# Side-chain replacements in a minibinder against a DUF7529 protein

A tryptophan projected from a helix of the target, a DUF7529 family protein from an unclassified Haladaptatus, next to a β-strand available for backbone pairing. A 63-residue minibinder was modelled against this site. Nothing was measured at the bench: every structure and outcome described here was computed.

Target sequence: MAEDEPETERPDANPVMQAEALDAVAAHWEDLIDDMEATAAEYRERGWEVVTVYPAQVFPDMKLPGFDILIADNDYAAAVEFTEENEVEEYDVYRAETDAIFFLAVMRDESNGRALLVPGYYSMEKGSELRGRIDDSLTIALNRLKRDVAVSISLEQPAAFFPEALWGE

Starting binder sequence: MKYRAEVVPLKSPDGDIVPILIPYISPEDQERLEKLIEENKDASFDERYDIVLDFINEVRNKR

Here is the predicted structure of the unmutated complex.
Amino acid sequence: MAEDEPETERPDANPVMQAEALDAVAAHWEDLIDDMEATAAEYRERGWEVVTVYPAQVFPDMKLPGFDILIADNDYAAAVEFTEENEVEEYDVYRAETDAIFFLAVMRDESNGRALLVPGYYSMEKGSELRGRIDDSLTIALNRLKRDVAVSISLEQPAAFFPEALWGE
Amino acid sequence: MKYRAEVVPLKSPDGDIVPILIPYISPEDQERLEKLIEENKDASFDERYDIVLDFINEVRNKR
């Protein structure tokens, strides 16, 4: 009847080293989430409404080009509401550069005092490839964990997403 | 000091490690996640992946 795709997995080559690398990623990811919530708190103290989302997966996507990010249903619903009621007039990107690049995109509707904060990360290899695909804009596509229709935000002049080293000086 | 359940590594069929990012969760939910992972360690990759994502949806949907 149905034949599976070629399926059988093979063991990883370096489980100990990968476990240590995952601990490092976990430490930096937590720091990024801490920074996101601190940033959100600062905006809220100034009277802003702030949507924060918590990615479960972050995929650099060479066709967008940009980031395809999976978030829970409640985060998705809040992001959809933000995009329907607000315009991203300005944005900033904060980065932490370790073995990977961690970023926080702070997208603002200055006129209405509302912001959408999206954290993410990418490997240096994927970042280099993605940078090579960028013309004038980068797309953040937010999907539910069980993918359906993405909510997309196009950000112009996305140099802030990439450290200078990835622009090939 | 909080606990460390912010990245769940899953071994893909290709042998790569797929990290799943976990939001802030209570100590009780972290223990529940650890039990879910252990209870399903012999399941297929797709089943383990869906279990973790369903868990994330559950905890984030609580508000």

The binder's strands lay against the target helix bearing Leu22 and Trp29, and its second strand paired with the target backbone at Ala56. Its second helix covered target Ala72, Asn74 and Leu145. Each trial made replacements in the best binder so far, called the baseline, and was compared with it.

## Trial 1: Y49E and L53D

Y49E with L53D scored far below the baseline, and no reliable binding pose emerged. In the binder's second helix, Tyr49 had grazed target Gln57 and Leu70, while Leu53 had rested on target Leu145. Carboxylates are costly to bury beside leucines, a plausible explanation, although neither replacement was tested alone.

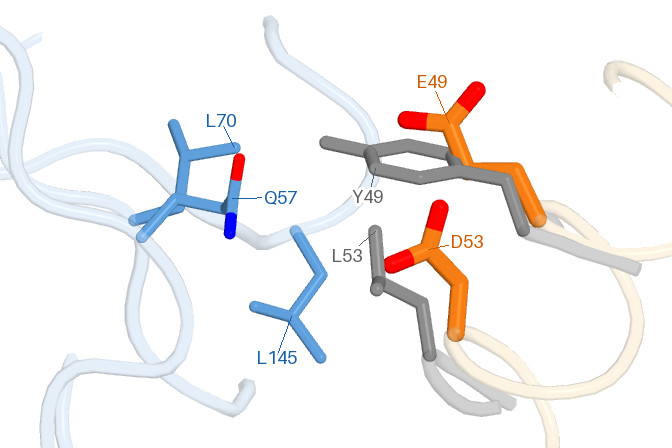
Y49E and L53D laid onto the earlier pose near target Gln57, Leu70 and Leu145, with old side chains gray, new ones orange and target residues blue. These views use one predicted model apiece and draw its polar contacts as dashes; the text follows the consensus of the predictions, so the two can differ.

## Trial 2: N57E

N57E was predicted to be neutral and was not kept. Like the asparagine, binder Glu57 touched target Ala72 and Leu145 and hydrogen-bonded to the backbone of target Asp73. It also packed against that aspartate, but the closeness of like charges may have cancelled any gain.

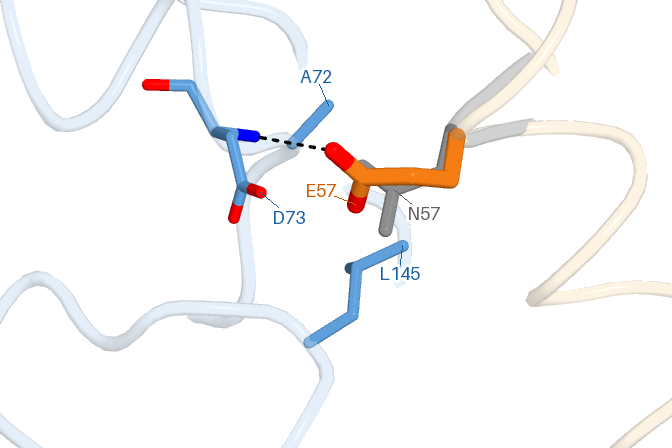
N57E beside target Ala72, Asp73 and Leu145.

## Trial 3: R60D

With R60D, the modelled interface deteriorated sharply. Binder Arg60, late in the second helix, had lain against target Tyr54 and formed a salt bridge with target Asp75. The shorter aspartate hydrogen-bonded to target Asn74 but lost both interactions, and the bridge from binder Arg4 to target Glu30 also disappeared. A negative charge probably suited this acidic patch poorly.

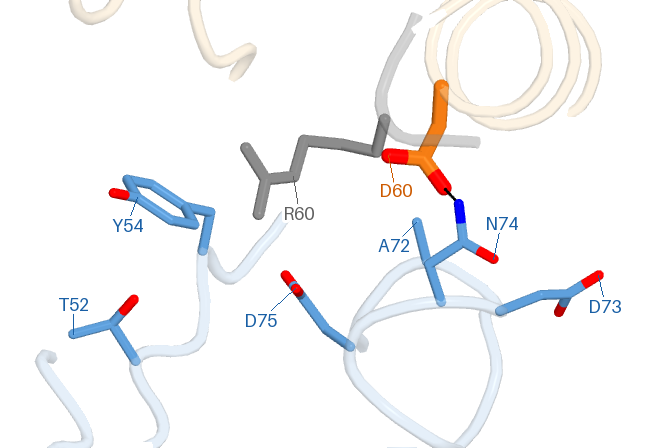
R60D among target Tyr54, Ala72, Asn74 and Asp75.

## Trial 4: D14F and G15D

The pair D14F and G15D was far inferior by the score, and the binder could not be placed with confidence. Binder Asp14 had made no lasting target contact and Gly15 had only brushed target Asp12, so lost contacts explained little. Glycine permits unusual backbone angles, and the replacements may have disturbed the turn into the second strand.

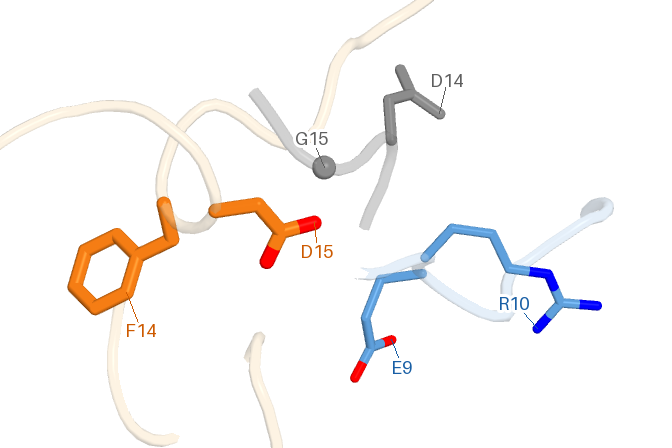
D14F and G15D laid onto the earlier pose near target Glu9 and Arg10.

## Trial 5: Y24P

Y24P scored above the baseline and was carried forward. Binder Tyr24, in a loop, had touched target Ile33 and hydrogen-bonded to target Asp34. Proline gave up that bond but nestled against both Ile33 and Tyr54 of the target, while binder Lys2 gained a salt bridge to Asp34. The compact ring may have fitted this nonpolar patch while stiffening the loop.

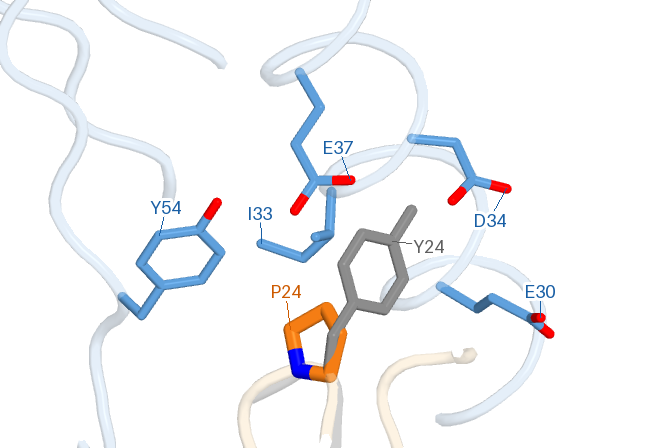
Y24P beside target Ile33, Asp34 and Tyr54.

## Trial 6: L21N

L21N was predicted to be strongly deleterious. From the second strand, binder Leu21 had filled a pocket formed by target Trp29, Pro55, Ala56 and Tyr121. Asparagine preserved the backbone pairing but exchanged packing against Pro55 and Tyr121 for hydrogen bonds. In this baseline, those bonds apparently did not repay the loss of nonpolar contact.

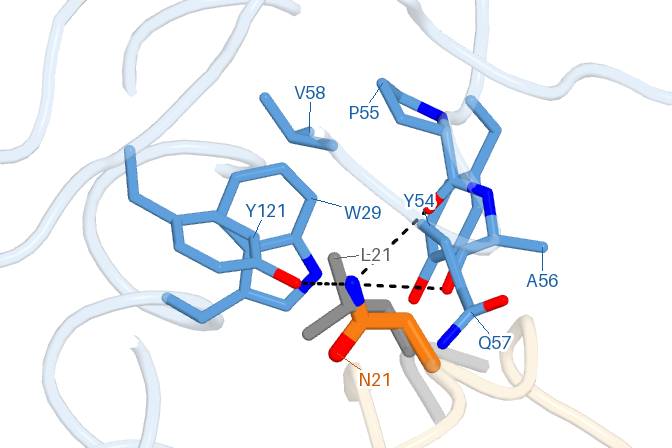
L21N among target Trp29, Pro55, Ala56 and Tyr121.

## Trial 7: I56M

I56M scored below the baseline. Binder Ile56, in the second helix, had touched target Leu145, and methionine kept that contact while also reaching target Tyr54 and Ala56. The contacts did not explain the decline, though confining a more flexible side chain may have carried a cost.

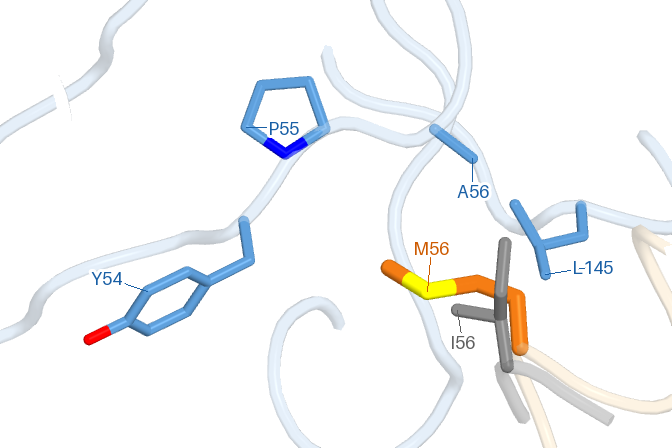
I56M near target Tyr54, Ala56 and Leu145.

## Trial 8: Y49L and K62L

After Y49L and K62L, the modelled interface deteriorated greatly. Binder residue 49 moved from target Gln57 to target Leu145, and binder residue 62 lost its faint contact with target Asn74. The pose shifted, adding backbone hydrogen bonds to target Tyr54 but losing contacts with target Glu30 and Ile33. That rearrangement may have mattered more than either side chain's own contacts.

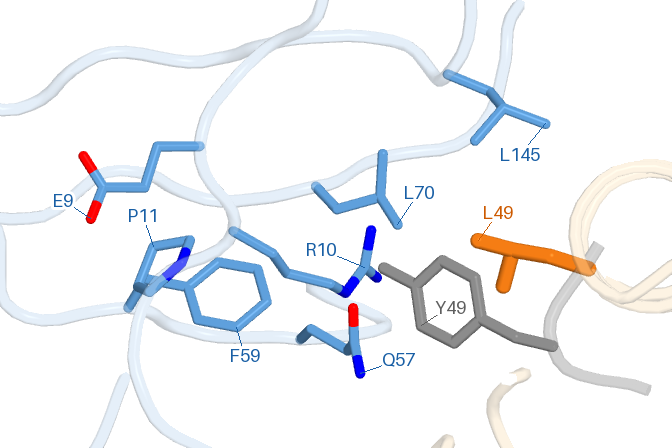
Y49L near target Gln57, Leu70 and Leu145.

## Trial 9: I20F and Y49F

Together, I20F and Y49F were inferior by the score. Binder Phe20, like the isoleucine, only skimmed target Ala56 and Gln57, while binder Phe49 stayed on Gln57 and added target Arg10. Removing the tyrosine hydroxyl or leaving a ring exposed could have hurt, but the contacts offered no clear cause.

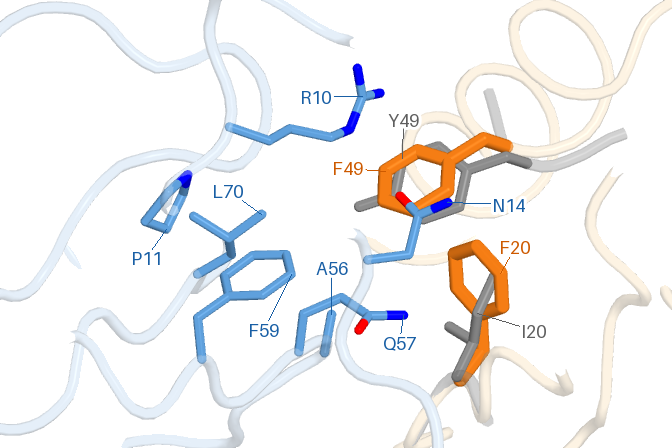
I20F and Y49F near target Arg10, Ala56 and Gln57.

## Trial 10: F45L

F45L was predicted to be deleterious. Binder Phe45 had no persistent target contact, and leucine scarcely reached target Pro11. Nevertheless, the pose moved, and binder Lys2 and Arg4 lost their salt bridges to target Asp34 and Glu30. The phenylalanine, in the second helix, may have supported the interface indirectly through the binder's own fold.

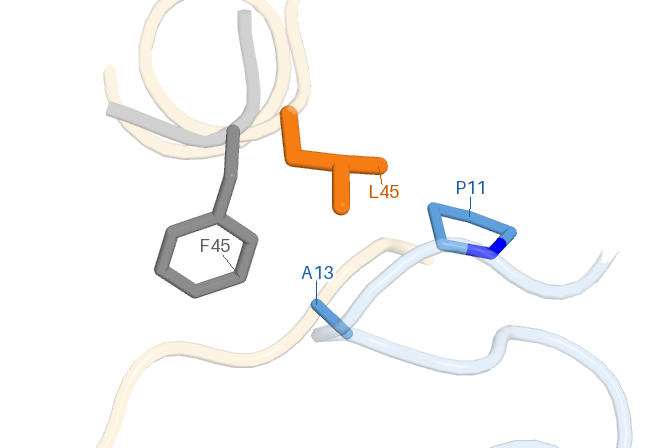
F45L near target Pro11 and Ala13.

## Trial 11: L21I

The isomeric replacement L21I scored below the baseline. Binder Ile21 retained target Trp29, Ala56 and Tyr121, along with the backbone pairing, but touched target Val25 instead of Pro55. Since both side chains are nonpolar and equal in size, the pocket seemed sensitive to where the chain branched.

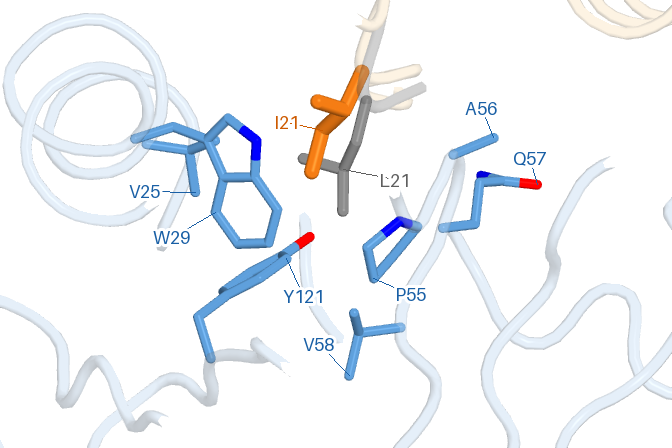
L21I among target Val25, Trp29, Pro55 and Tyr121.

## Trial 12: P9F and Y49R

With P9F and Y49R, the modelled interface improved, and both entered the baseline. On the binder's first strand, Phe9 kept the proline's contact with target Leu22 and extended to target Ala26. Binder Arg49 met target Gln57 more lightly than tyrosine had. Elsewhere, binder Ile56 gained target Ala56, and binder Pro19 lost its backbone hydrogen bond to Gln57. Wider coverage of the target helix was a plausible benefit, but the two contributions could not be separated.

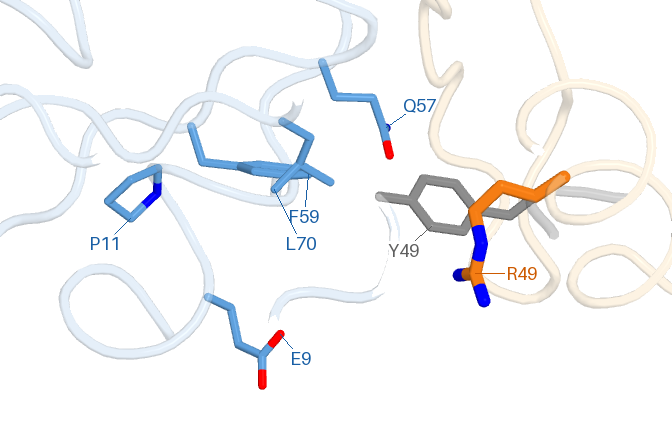
Y49R near target Glu9, Gln57 and Leu70.

## Trial 13: K2A and I20Y

K2A with I20Y scored about level with the baseline, which stayed unchanged. Binder Ala2 could not bridge to target Asp34, whereas binder Tyr20 turned a marginal contact with target Gln57 into real packing. Either the loss and gain balanced, or neither mattered much.

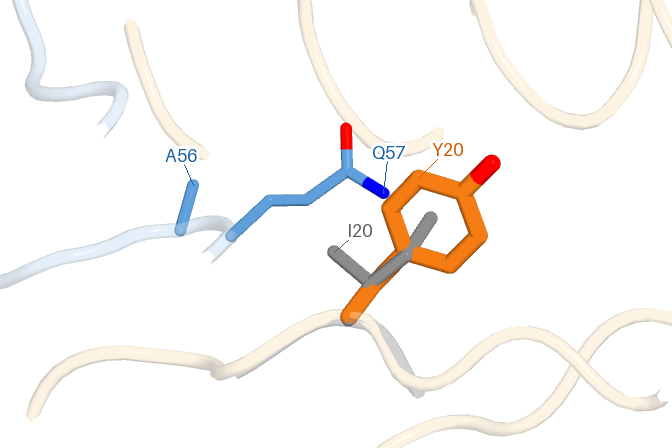
I20Y beside target Ala56 and Gln57.

## Trial 14: R60K

R60K was predicted to be neutral, so arginine remained. Binder Lys60 no longer touched target Tyr54 but preserved the contacts with target Ala72 and Asn74 and the salt bridge to Asp75. Read alongside R60D, this suggested that a long, positive side chain mattered more than contact with the aromatic ring.

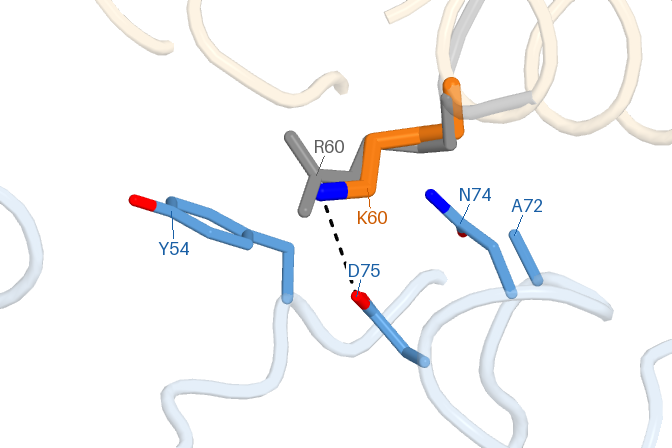
R60K among target Tyr54, Ala72, Asn74 and Asp75.

## Trial 15: A5L and L21V

A5L combined with L21V was far inferior by the score. Binder Leu5, in a loop, added target Trp29 and Glu30 to the alanine's contact with Ile33, but binder Val21 fell short of target Pro55 and Tyr121. An underfilled pocket was a likely contributor, though the bulkier residue 5 could also have been responsible.

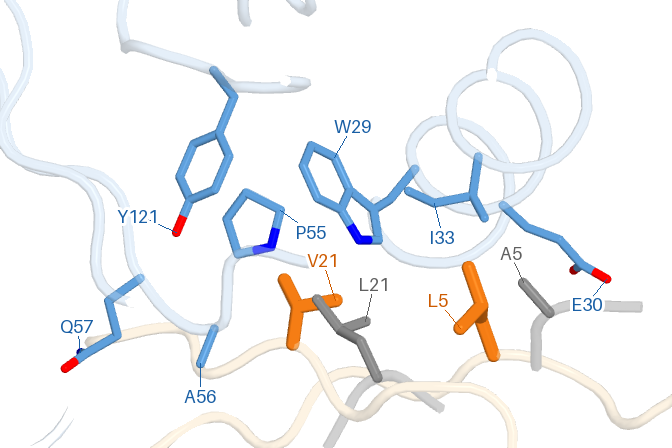
A5L and L21V near target Trp29, Ile33, Pro55 and Tyr121.

## Trial 16: L21N and L53F

L21N with L53F was comparable to the baseline by the score and was not adopted. Binder Asn21 lost target Pro55, but both packed against and hydrogen-bonded to target Tyr121. Binder Phe53 spread from target Leu145 onto Gln57 and Leu70. Its broader packing may have offset the asparagine, which had been so costly in trial 6. However, the baseline had since acquired P9F and Y49R, so compensation remained an inference.

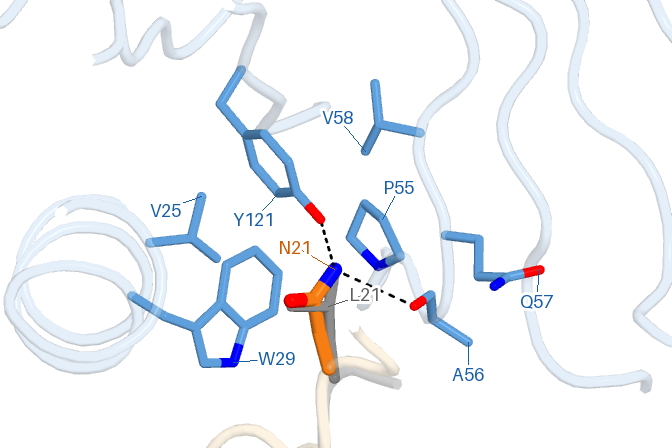
L21N beside target Trp29, Ala56 and Tyr121.

## Trial 17: L21A

Under L21A, the modelled interface deteriorated. Binder Ala21 still paired with target Ala56 and touched Trp29, but its methyl group could not reach target Pro55 or Tyr121. Binder Val7 and Pro19 also lost contacts with the target helix. Backbone pairing apparently could not substitute for filling the pocket.

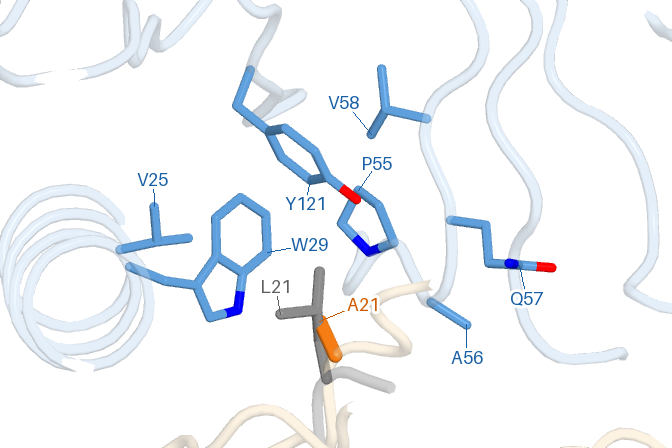
L21A among target Trp29, Pro55, Ala56 and Tyr121.

## Trial 18: S12D

S12D left the score essentially unchanged and was not retained. Neither serine nor aspartate at this position on the binder's first strand engaged the target consistently, which probably explained why the added charge was tolerated.

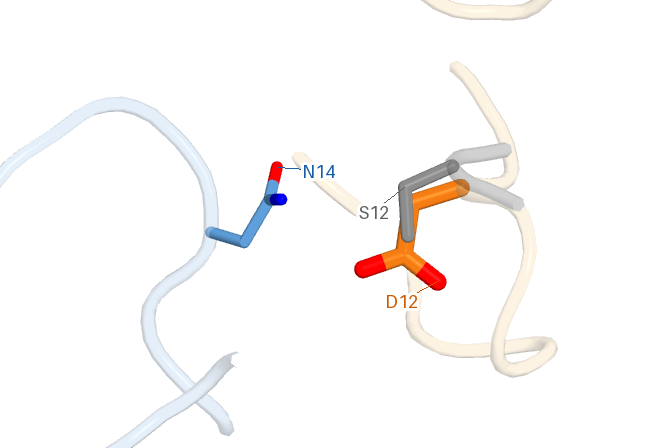
S12D near target Asn14.

## Trial 19: L21P and P24Y

L21P with P24Y scored far below the baseline and yielded no trustworthy pose. Binder Leu21 had paired with the backbone of target Ala56, and proline lacks the amide hydrogen used in strand pairing. P24Y also undid a favorable replacement beside target Ile33 and Tyr54. Because the starting binder had accommodated Tyr24, Pro21 was the likelier disruption, though it was not tested alone.

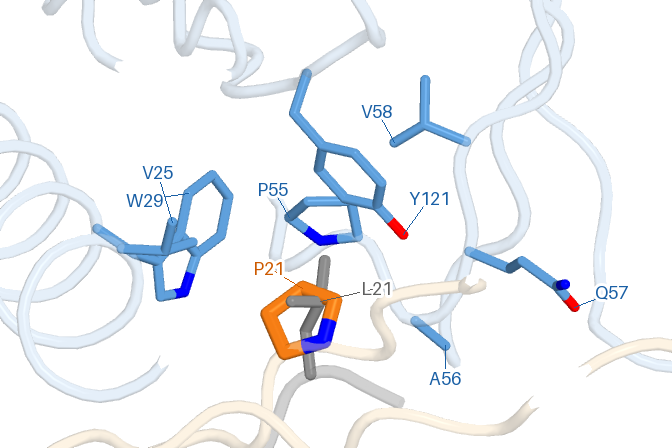
L21P laid onto the earlier pose near target Trp29, Ala56 and Tyr121.

## The design with P9F, Y24P and Y49R

The best design overall came from trial 12. It carried P9F, Y24P and Y49R, scored above the starting binder and had a confidently predicted interface.

Final binder sequence: MKYRAEVVFLKSPDGDIVPILIPPISPEDQERLEKLIEENKDASFDERRDIVLDFINEVRNKR

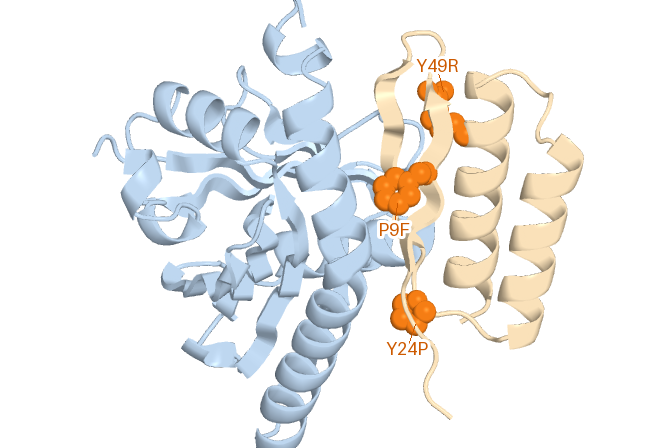
The final complex, with the target pale blue, the binder pale orange and the side chains from P9F, Y24P and Y49R as orange spheres.

## What the target wanted from a binder

The predictions favored a binder strand paired with target Ala56, with leucine at binder position 21 filling the pocket beside target Trp29. They preferred proline to tyrosine at binder position 24, against target Ile33 and Tyr54, and a long, positive side chain at binder position 60, facing target Asp75. Binder Phe9, over target Leu22 and Ala26, was favored jointly with Arg49. A nonpolar residue at binder position 53 appeared to suit target Leu145, although that evidence came only from paired replacements.

The predictions disfavored smaller or β-branched residues at binder position 21, and tolerated asparagine there only in a later design that also carried Phe53. They also argued against binder Asp60, Met56 and Leu45. Combinations that placed proline in the pairing strand, acids at binder positions 49 and 53, or new residues at binder positions 14 and 15 were the ones to avoid most, since each left the model without a dependable pose.